# Replacements in an antibody Fv modelled against an acyl-CoA thioester hydrolase

Target, an acyl-CoA thioester hydrolase from Pseudomonadota: MSGPVANFFSWPVRVYWEDTDAGGIVYYANYLKFMERARSEWLRALGIEQGPLQRDHGLMFVVVDAASHFQRPARYGDLLHVSCEIEKWTKVSLTFRQEITRTTEASDRELLVTGTVRVACLDATKFRPRALPDSLVQQMTVSGES

Starting Fv: VH: EVKLHQSGAELVNPGASVKISCKAPGYSSSGYKTEWVKQRPGHGLEWIGEIDAATGKTNYNEKFKDKATFTADTSSNTAYMQLSSLTSDDSAVYYCAKRQALYWGQGTTVTVSS VL: DIELTQSPSSMYASLGERVTITCKASQDIDYNLNWFQQKPGKSPKTLIYHALKLADGVPSRFSGSGSGQDYSLIISSLEFEDMGIYYCLQHDDYPWTFGGGTKLELK

The two are predicted to dock like this:
């Protein structure tokens, strides 16, 4: 059960055949998709919908840097947990640390992939960096309040 | 609550080395990065550096680059800090911390005899 | 290195009083700041992270505020167990640095 334990977010992902190569191993680019899902669901859990954000406020989030370190492959049928933790803020961006683990038979979690992903806040019309609005920062940082 | 368990107090001679351990219950709850912090009686706190057990990457405070060495054993969820060439200035309480200093160990007192 | 200046260095306060402790950074640190408490003989306990967010298990009377270079820890109604030393910590840039501490004593 994922939740805001220790002030980070985790999202479950089941590996299906469509996620894998012929050998049943997850194609490496799909880990980036799993990480994106976790970030999207983190925002949704905070009450932030990206469609309305762009449509009504002219704001969008864009990945500007992504780095991954691959320790072990995920396979067909694995239950993965994709974490989402803010590592650093700037005026116009967030850097996420994301970790993909699988639950083993012993109920331990085994690290498969780590990622560092920097996401910029852009003006959707001009496609230029802009500051995160104060209201959005408040939603992202105080959402666990009482 | 995540609990970090550090190795016990050390009484050592000048010039010796000591290795402090920091064990976590598991990486999924505590994360893979470990910070090390020094606190001397009546002084402030100093960040010694960090190790990322997932990648092996280390970052050292320049003040401690020749004093401290970080390692990690991922199979046991344990990070280590070795302090070398000990002097009386190294007598302090040393803490580990995880999740960007959200969780702290109980501290390890190192005393360098005169 | 980023310098953190805490104010006051010590203070006395009464039970039920609102307490504010400040931390000023030598440059913008963009919410990359934690607050923690250390009681005599004990290890640190983090209260606030990312400048504003209350850590799990910390009473709701604690809160954080601020941005840029100027941050505050607020205790809305002081309780007996809040005695101790309070520190800020920035994790915006290496090396990580700490404030000098604020010793809070009951009047």
């Amino acid at each position: 059960m994922s939740g805001p334990v220790a002030n980070f977010f985790s999202w479950p992902v089941r590996v299906y055949w469509e996620d894998t190569d012929a050998g049943g191993i997850v194609y490496y680019a799909n880990y980036l998709k799993f990480m994106e899902r976790a970030r999207s669901e983190w925002l949704r859990a905070l009450g932030i919908e990206q469609g309305p954000l762009q449509r009504d406020h002219g704001l969008m989030f864009v990945v500007v840097d992504a780095a991954s370190h691959f320790q072990r492959p995920a396979r067909y049928g694995d239950l993965l947990h994709v974490s989402c933790e803010i590592e650093k803020w700037t005026k116009v961006s967030l850097t996420f640390r994301q970790e993909i683990t699988r639950t083993t038979e012993a109920s331990d979690r085994e690290l498969l992939v780590t990622g560092t992903v920097r996401v910029a806040c852009l003006d959707a019309t001009k496609f230029r960096p802009r500051a995160l609005p104060d209201s959005l920062v408040q939603q992202m940082t105080v959402s666990g309040e009482s | 609550e995540v609990k970090l368990h550090q190795s016990g107090a050390e009484l050592v001679n000048p010039g010796a080395s000591v290795k402090i351990s920091c064990k976590a219950p598991g990486y999924s709850s505590s994360g893979y990065k470990t910070e090390w912090v020094k606190q001397r009686p009546g002084h402030g706190l100093e960040w010694i550096g960090e190790i990322d057990a997932a990648t092996g990457k280390t970052n050292y405070n320049e003040k401690f680059k020749d004093k401290a060495t970080f390692t990690a054993d991922t199979s046991s969820n344990t990070a280590y800090m070795q302090l070398s060439s000990l002097t009386s200035d190294d007598s302090a309480v040393y803490y580990c911390a995880k999740r960007q200093a959200l969780y702290w160990g109980q501290g390890t007192t190192v005393t360098v005899s005169s | 290195d980023i310098e953190l200046t805490q104010s006051p260095s010590s203070m006395y306060a009464s039970l039920g009083e609102r307490v504010t402790i400040t931390c000023k950074a030598s440059q913008d640190i963009d919410y990359n700041l934690n607050w923690f408490q250390q009681k005599p003989g004990k290890s640190p306990k983090t209260l606030i992270y990312h400048a504003l967010k209350l850590a799990d298990g910390v009473p709701s009377r604690f809160s954080g505020s601020g941005s840029g270079q100027d941050y505050s820890l607020i205790i809305s109604s002081l309780e007996f167990e809040d005695m101790g030393i309070y520190y800020c910590l920035q994790h915006d840039d290496y090396p990580w640095t700490f404030g000098g501490g604020t010793k809070l004593e009951l009047k």

The site centres on the target strand running from E85 to T90, where acidic, basic and hydrophobic side chains lie close together. It extends over strands carrying H69, R97, E99, R109 and L111, the loop from V5 to F8, and the helix bearing V137 and T141.

Binder residues carry the prefix H: or L: for the heavy or light chain, and target residues have none. Numbering is sequential along each chain and follows no antibody scheme. All structures and binding outcomes here come from computation, and none has been measured. Each mutant is compared with the parent sequence, meaning the best design up to that point.

## H:R99W

H:R99, in CDR-H3, lies against F8 and forms a salt bridge with E85. Tryptophan here is predicted to be severely damaging. The mutant cannot be placed reliably on the target, plausibly because a bulky, neutral ring leaves E85 without its charged partner.

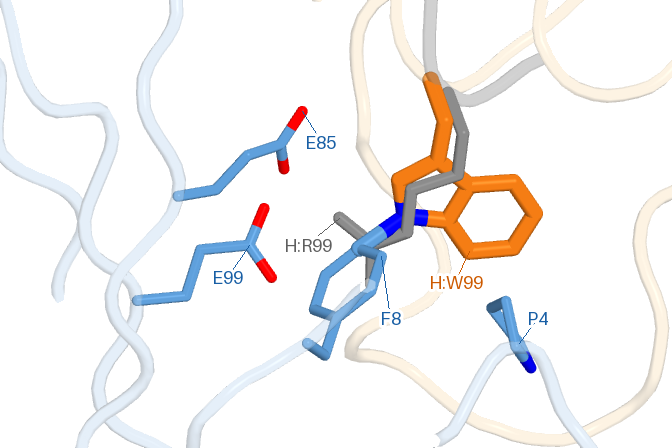
H:R99W is shown near P4, F8, E85 and E99, with the old side chain gray, the new one orange and target residues blue. These views use one predicted model apiece and draw its polar contacts as dashes; a bond that most other predictions lack is treated as absent in the text.

## L:D56E

L:D56, in CDR-L2, only grazes the loop from P4 to N7. Lengthening it to glutamate is predicted to be tolerated, without benefit, and the parent sequence stays. The backbone of L:E56 hydrogen-bonds to N7. Preserving the charge at a peripheral position probably disturbs little.

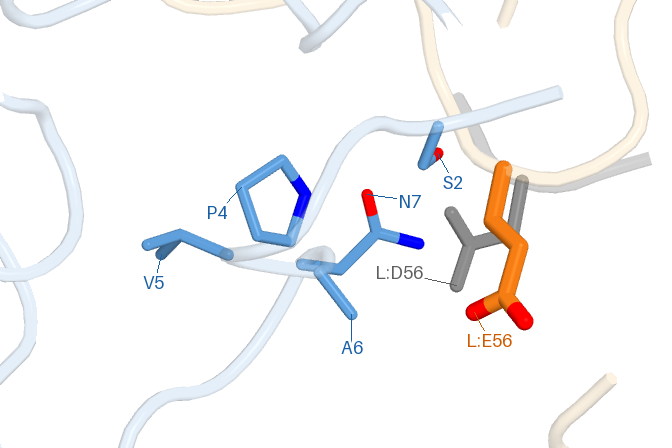
L:D56E is shown beside target residues P4 to N7.

## L:N32H

L:N32, in CDR-L1, rests against K88 and W89 and hydrogen-bonds to the W89 backbone. Histidine is predicted to be damaging. It keeps these contacts and L:K53 reaches V142, but H:Q100 loses contact with E87, L:D30 leaves W89, and L:Y49 loses its hydrogen bond to N7. Accommodating the larger ring may shift the Fv.

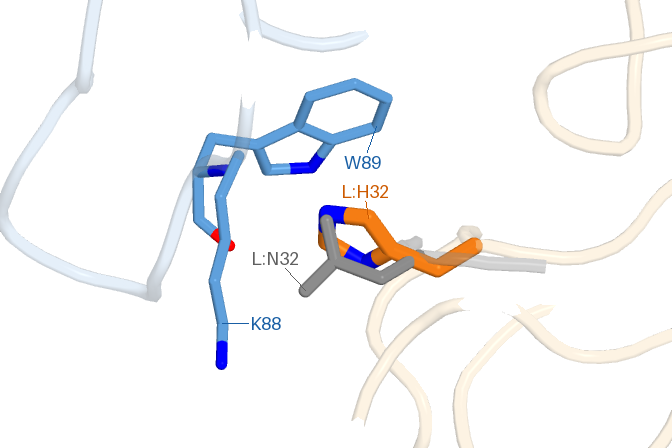
L:N32H is shown with K88 and W89.

## L:L52D

L:L52, in CDR-L2, sits just within reach of Q138 and T141 on the helix. Aspartate is predicted to be highly damaging, and no dependable binding geometry emerges. Stripping water from a carboxylate beside the helix could be costly, although the original light contacts do not explain so large an effect.

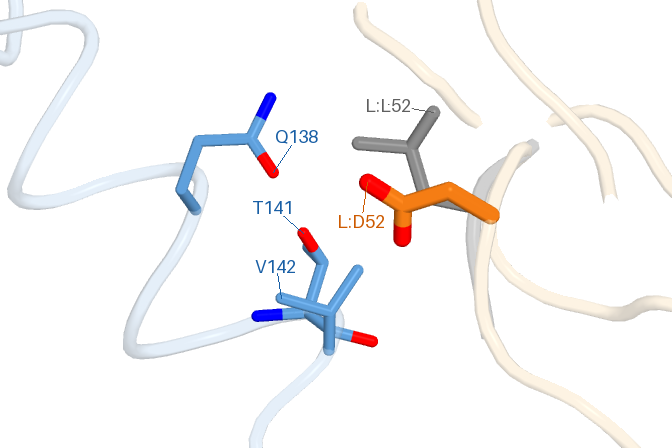
L:L52D is laid onto the pose of the parent sequence, near Q138, T141 and V142.

## L:N32A

Alanine removes the amide with which L:N32 meets K88 and the W89 backbone. This replacement is predicted to be damaging. L:A32 makes no persistent target contact, and the salt bridge from L:D30 to K91 disappears. A new one between L:D92 and K88 apparently fails to compensate.

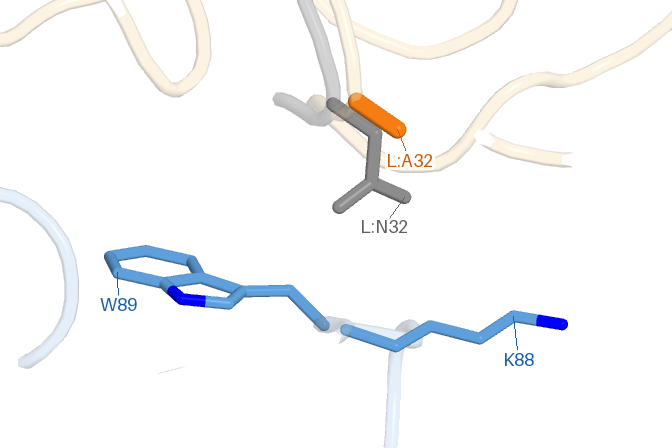
L:N32A is shown beside K88 and W89.

## L:N32G

Glycine removes the whole L:N32 side chain from its place against K88 and W89. The change is predicted to be tolerated, but offers no gain and is not kept.

L:G32 has no lasting target contact, and the bonds from L:D30 to K91 and H:A54 to Q71 are lost. Meanwhile H:Y27 replaces H:S28 against R109, H:K33 meets R97, and the H:Y32 backbone bonds to E99. These heavy-chain adjustments may offset the losses.

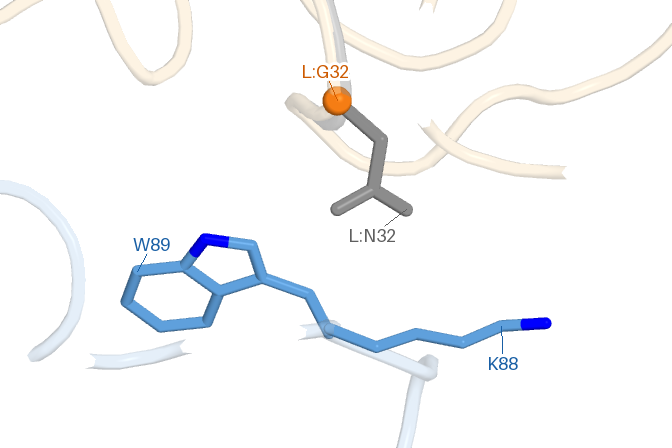
L:N32G is shown with K88 and W89.

## H:S28T

H:S28, in CDR-H1, touches R109, and threonine adds a methyl group to it. The replacement is predicted to be advantageous and enters the parent sequence.

H:T28 itself holds no steady contact, but H:Y27 now meets R109, H:K33 meets R97, and H:A54 meets T114. The benefit therefore seems indirect, perhaps arising because the branched side chain alters how the loop sits.

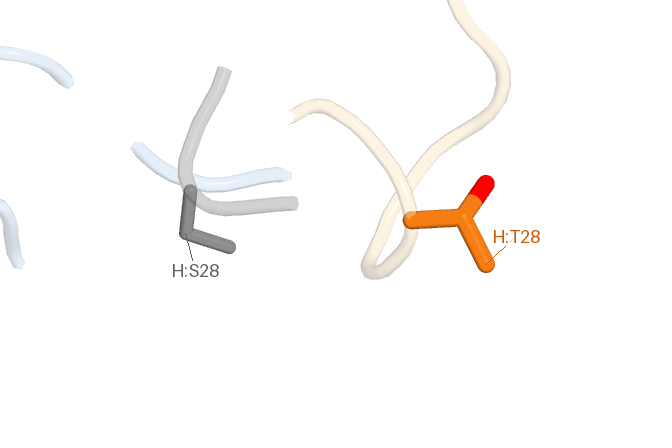
H:S28T is shown with the old binder laid onto the new pose and no target residue close enough to draw.

## H:R99Q

In the new parent sequence, H:R99 pairs with E85 and hydrogen-bonds to the N7 backbone. Glutamine is predicted to be severely damaging, leaving no well-defined complex. Since both a flexible amide and an aromatic ring fail here, the position probably depends on arginine's charge and reach.

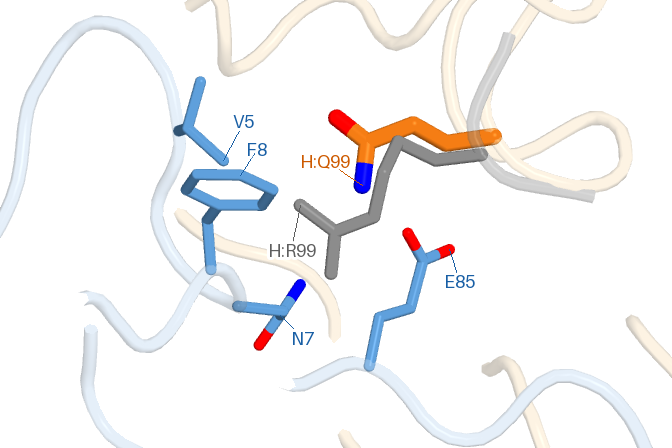
H:R99Q is shown among V5, N7, F8 and E85.

## L:N32Q

Glutamine extends by one methylene the L:N32 side chain that contacts K88 and W89. The extension is predicted to be damaging. L:Q32 retains the W89 backbone bond but no longer lies against K88, and L:Y31 loses a hydrogen bond to D134. Despite new contacts from L:D92 to K88 and L:K53 to V142, the longer amide seems to fit this strand less well.

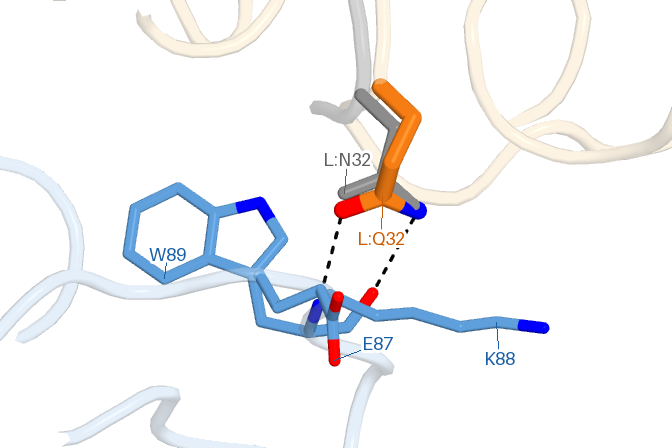
L:N32Q is shown alongside E87, K88 and W89.

## H:Y32F + L:Y31F + L:N32D + L:L52F

H:Y32, in CDR-H1, touches L111, while L:Y31, in CDR-L1, lies against W89 and V137 and bonds to D134. L:N32 engages K88 and W89, and L:L52 meets Q138. Together, the four replacements are predicted to be strongly damaging.

H:F32 and L:F31 keep their hydrophobic contacts, but the D134 bond goes with the L:Y31 hydroxyl. L:D32 retains K88 and the W89 backbone bond while losing its packing against W89, and L:F52 meets T141. H:R99 also loses its bond to N7. The missing hydroxyl or added charge could contribute, but no single replacement can be blamed.

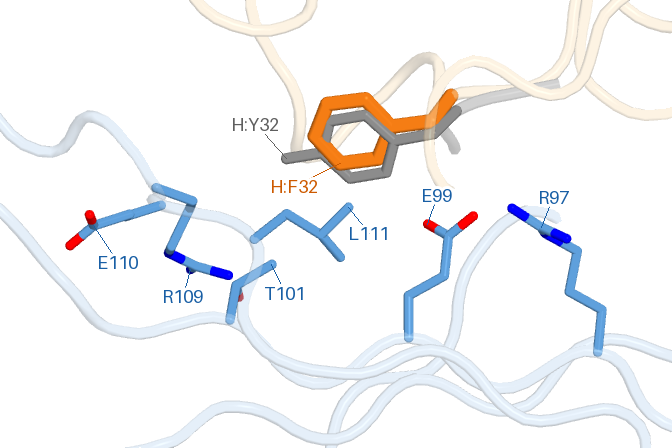
H:Y32F, one of the four replacements, is shown near E99, R109 and L111.

## L:K53Y

L:K53, in CDR-L2, leans on T141. Tyrosine is predicted to be tolerated, with no advantage, so lysine stays. The ring touches A6, T141 and V142, and the side chain bonds to the A6 backbone. These additions may merely balance what lysine provides, so a wider footprint need not improve a design.

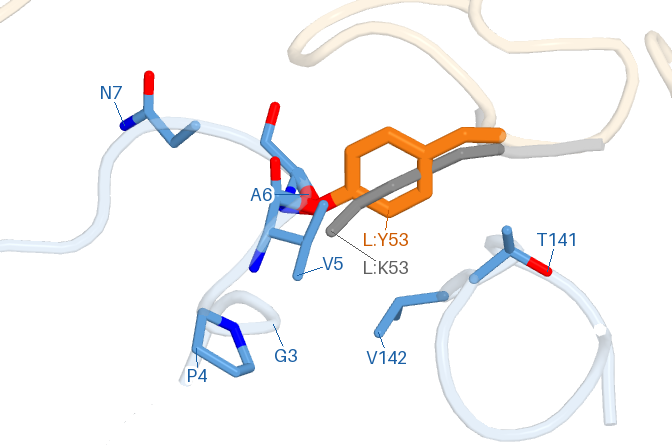
L:K53Y is shown with A6, T141, V142 and nearby loop residues.

## H:Y32R

Arginine replaces the ring of H:Y32 that rests on L111. This is predicted to be very damaging, and the Fv finds no reliable placement. A charged group is probably a poor partner for leucine, and the nearby R97 and R109 may repel it.

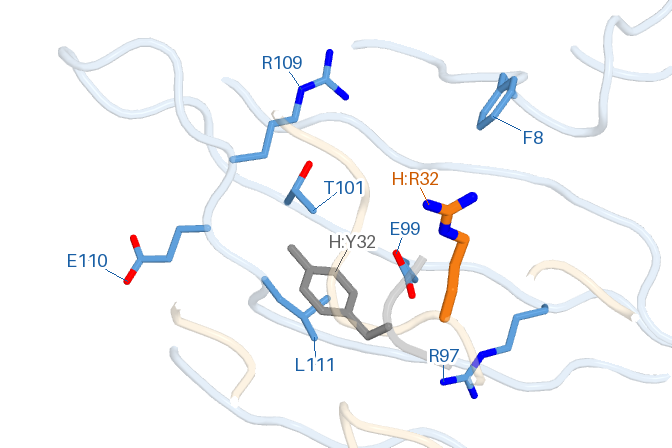
H:Y32R is shown among R97, E99, R109 and L111.

## H:Y32F

Here the only change is removal of the hydroxyl from H:Y32, which contacts L111. Phenylalanine is predicted to be tolerated, though no better, and is not carried forward. The L111 contact persists, and H:Q100 gains a bond to the I86 backbone. The ring thus appears to matter more than its hydroxyl, and this replacement alone does not explain the earlier fourfold mutant.

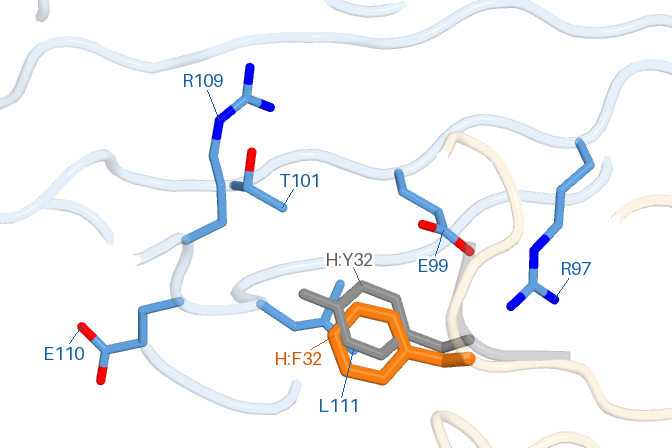
H:Y32F is shown near E99, T101, R109 and L111.

## L:H91Y

L:H91, in CDR-L3, makes only glancing contact with E87. Tyrosine is predicted to be severely damaging. It too scarcely reaches E87, while the heavy chain loses packing against R97 and T114, and new contacts join H:T28 to R109 and L:Y49 to N7. The local contacts do not explain the result, though a larger ring might disturb the pairing of the variable domains.

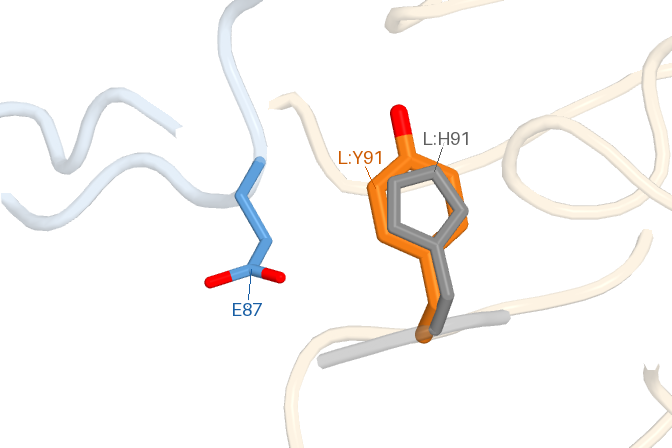
L:H91Y is shown beside E87.

## H:Y27S

H:Y27, in CDR-H1, lies against R109. Reducing it to serine is predicted to be advantageous, and this mutant becomes the parent sequence. H:S27 only brushes R109, while L:Y49 gains contact with N7. The ring's contact with R109 appears dispensable, but the source of the gain is unclear.

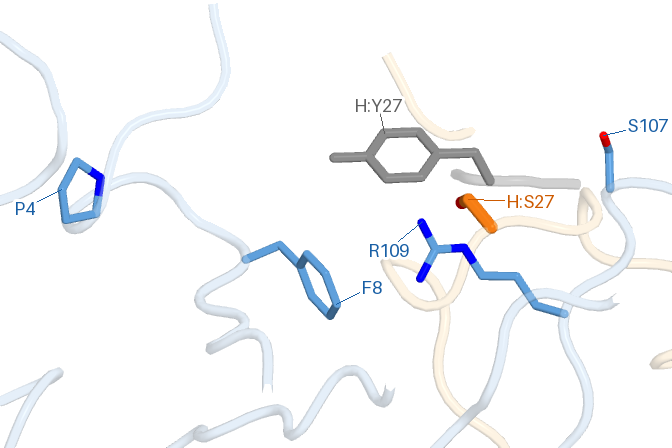
H:Y27S is shown with P4, F8, S107 and R109.

## H:S27Y + H:Q100L + L:D28N + L:I29V

H:S27, which skims R109, reverts to tyrosine. H:Q100, in CDR-H3, touches E87 and bonds to the I86 backbone. In CDR-L1, L:D28 forms a salt bridge with K91, whereas L:I29 has no regular target contact. The combination is predicted to be advantageous, and all four replacements are kept.

H:L100 still lies against E87, and the other three new residues make no stable contact. H:R99 gains packing against F8, and L:K53 bonds to the A6 backbone. Losses include the H:S29 contact with F8, the salt bridges from L:D28 and L:D30 to K91, and the bonds from H:Q100 and L:H50 to I86. Leucine may suit the aliphatic stem of E87, and exposed salt bridges often contribute little, but the individual effects cannot be separated.

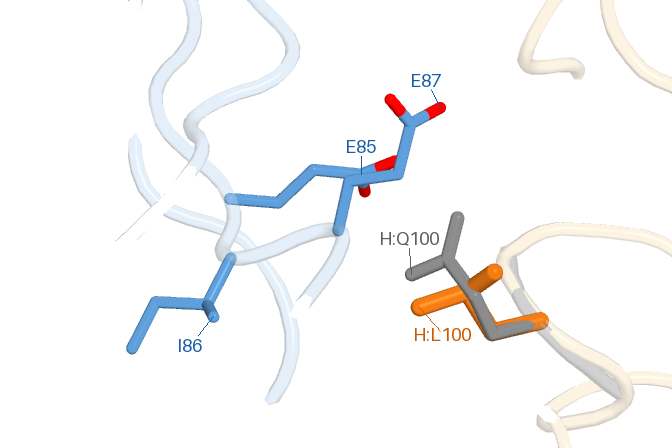
H:Q100L, one of the four replacements, is shown beside E85, I86 and E87.

## L:N32G in the updated parent sequence

L:N32, still set against K88 and W89 and bonded to the W89 backbone, is again replaced by glycine. In this background the change is predicted to be strongly damaging, and asparagine stays.

L:G32 makes no sustained contact. L:D30 and L:H50 lose interactions with W89, and H:A54 loses its bond to H69, although L:Y31 and L:H50 gain bonds to the W89 and I86 backbones, respectively. With fewer polar links along this strand, the parent sequence may now rely more on asparagine.

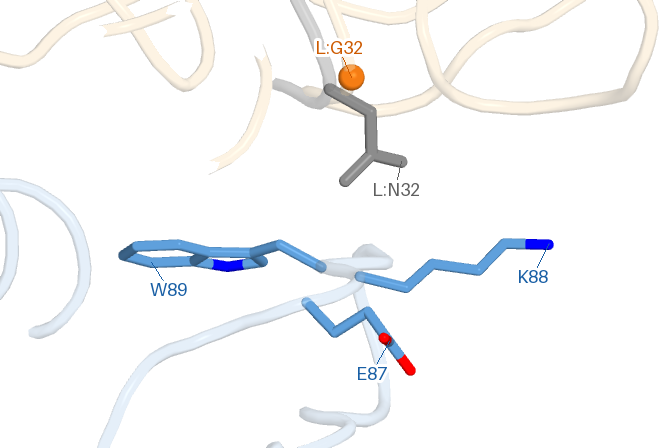
L:N32G is shown with E87, K88 and W89.

## The resulting design and what the target favors

Best design overall: VH: EVKLHQSGAELVNPGASVKISCKAPGYTSSGYKTEWVKQRPGHGLEWIGEIDAATGKTNYNEKFKDKATFTADTSSNTAYMQLSSLTSDDSAVYYCAKRLALYWGQGTTVTVSS VL: DIELTQSPSSMYASLGERVTITCKASQNVDYNLNWFQQKPGKSPKTLIYHALKLADGVPSRFSGSGSGQDYSLIISSLEFEDMGIYYCLQHDDYPWTFGGGTKLELK

This Fv carries H:S28T + H:Q100L + L:D28N + L:I29V. It is predicted to be a large improvement on the start, with a confidently modelled interface.

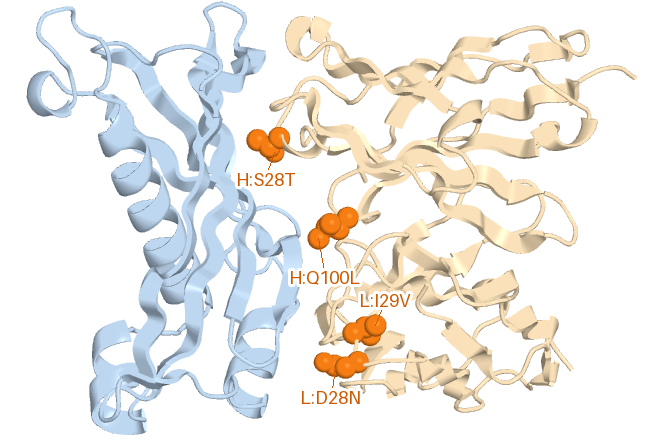
The whole final complex is shown with the target pale blue, the binder pale orange and side chains that differ from the start as orange spheres.

In the heavy chain, the predictions favor arginine at H:99, which in the final model pairs with E85 and E99 and lies against F8, and an aromatic ring at H:32 against L111. Threonine is preferred to serine at H:28, where it ultimately touches F8 and R109. Leucine is accommodated at H:100, although its support comes only from a combination. Salt bridges from H:K33 to E87 and H:D52 to R97 appear in both starting and final models but are untested.

In the light chain, the predictions favor a short, neutral amide at L:32, bonded to the W89 backbone, with L:D30, L:Y31 and L:H50 gathered around that tryptophan. L:53 accepts tyrosine and L:56 glutamate, and salt bridges to K91 appear optional.

The predictions argue against neutral replacements for H:R99, arginine at H:32, aspartate at L:52, tyrosine at L:91, and larger or smaller side chains at L:32. They also suggest that a residue with little target contact is not necessarily free to change, and that a replacement tolerated in one background can be damaging in another.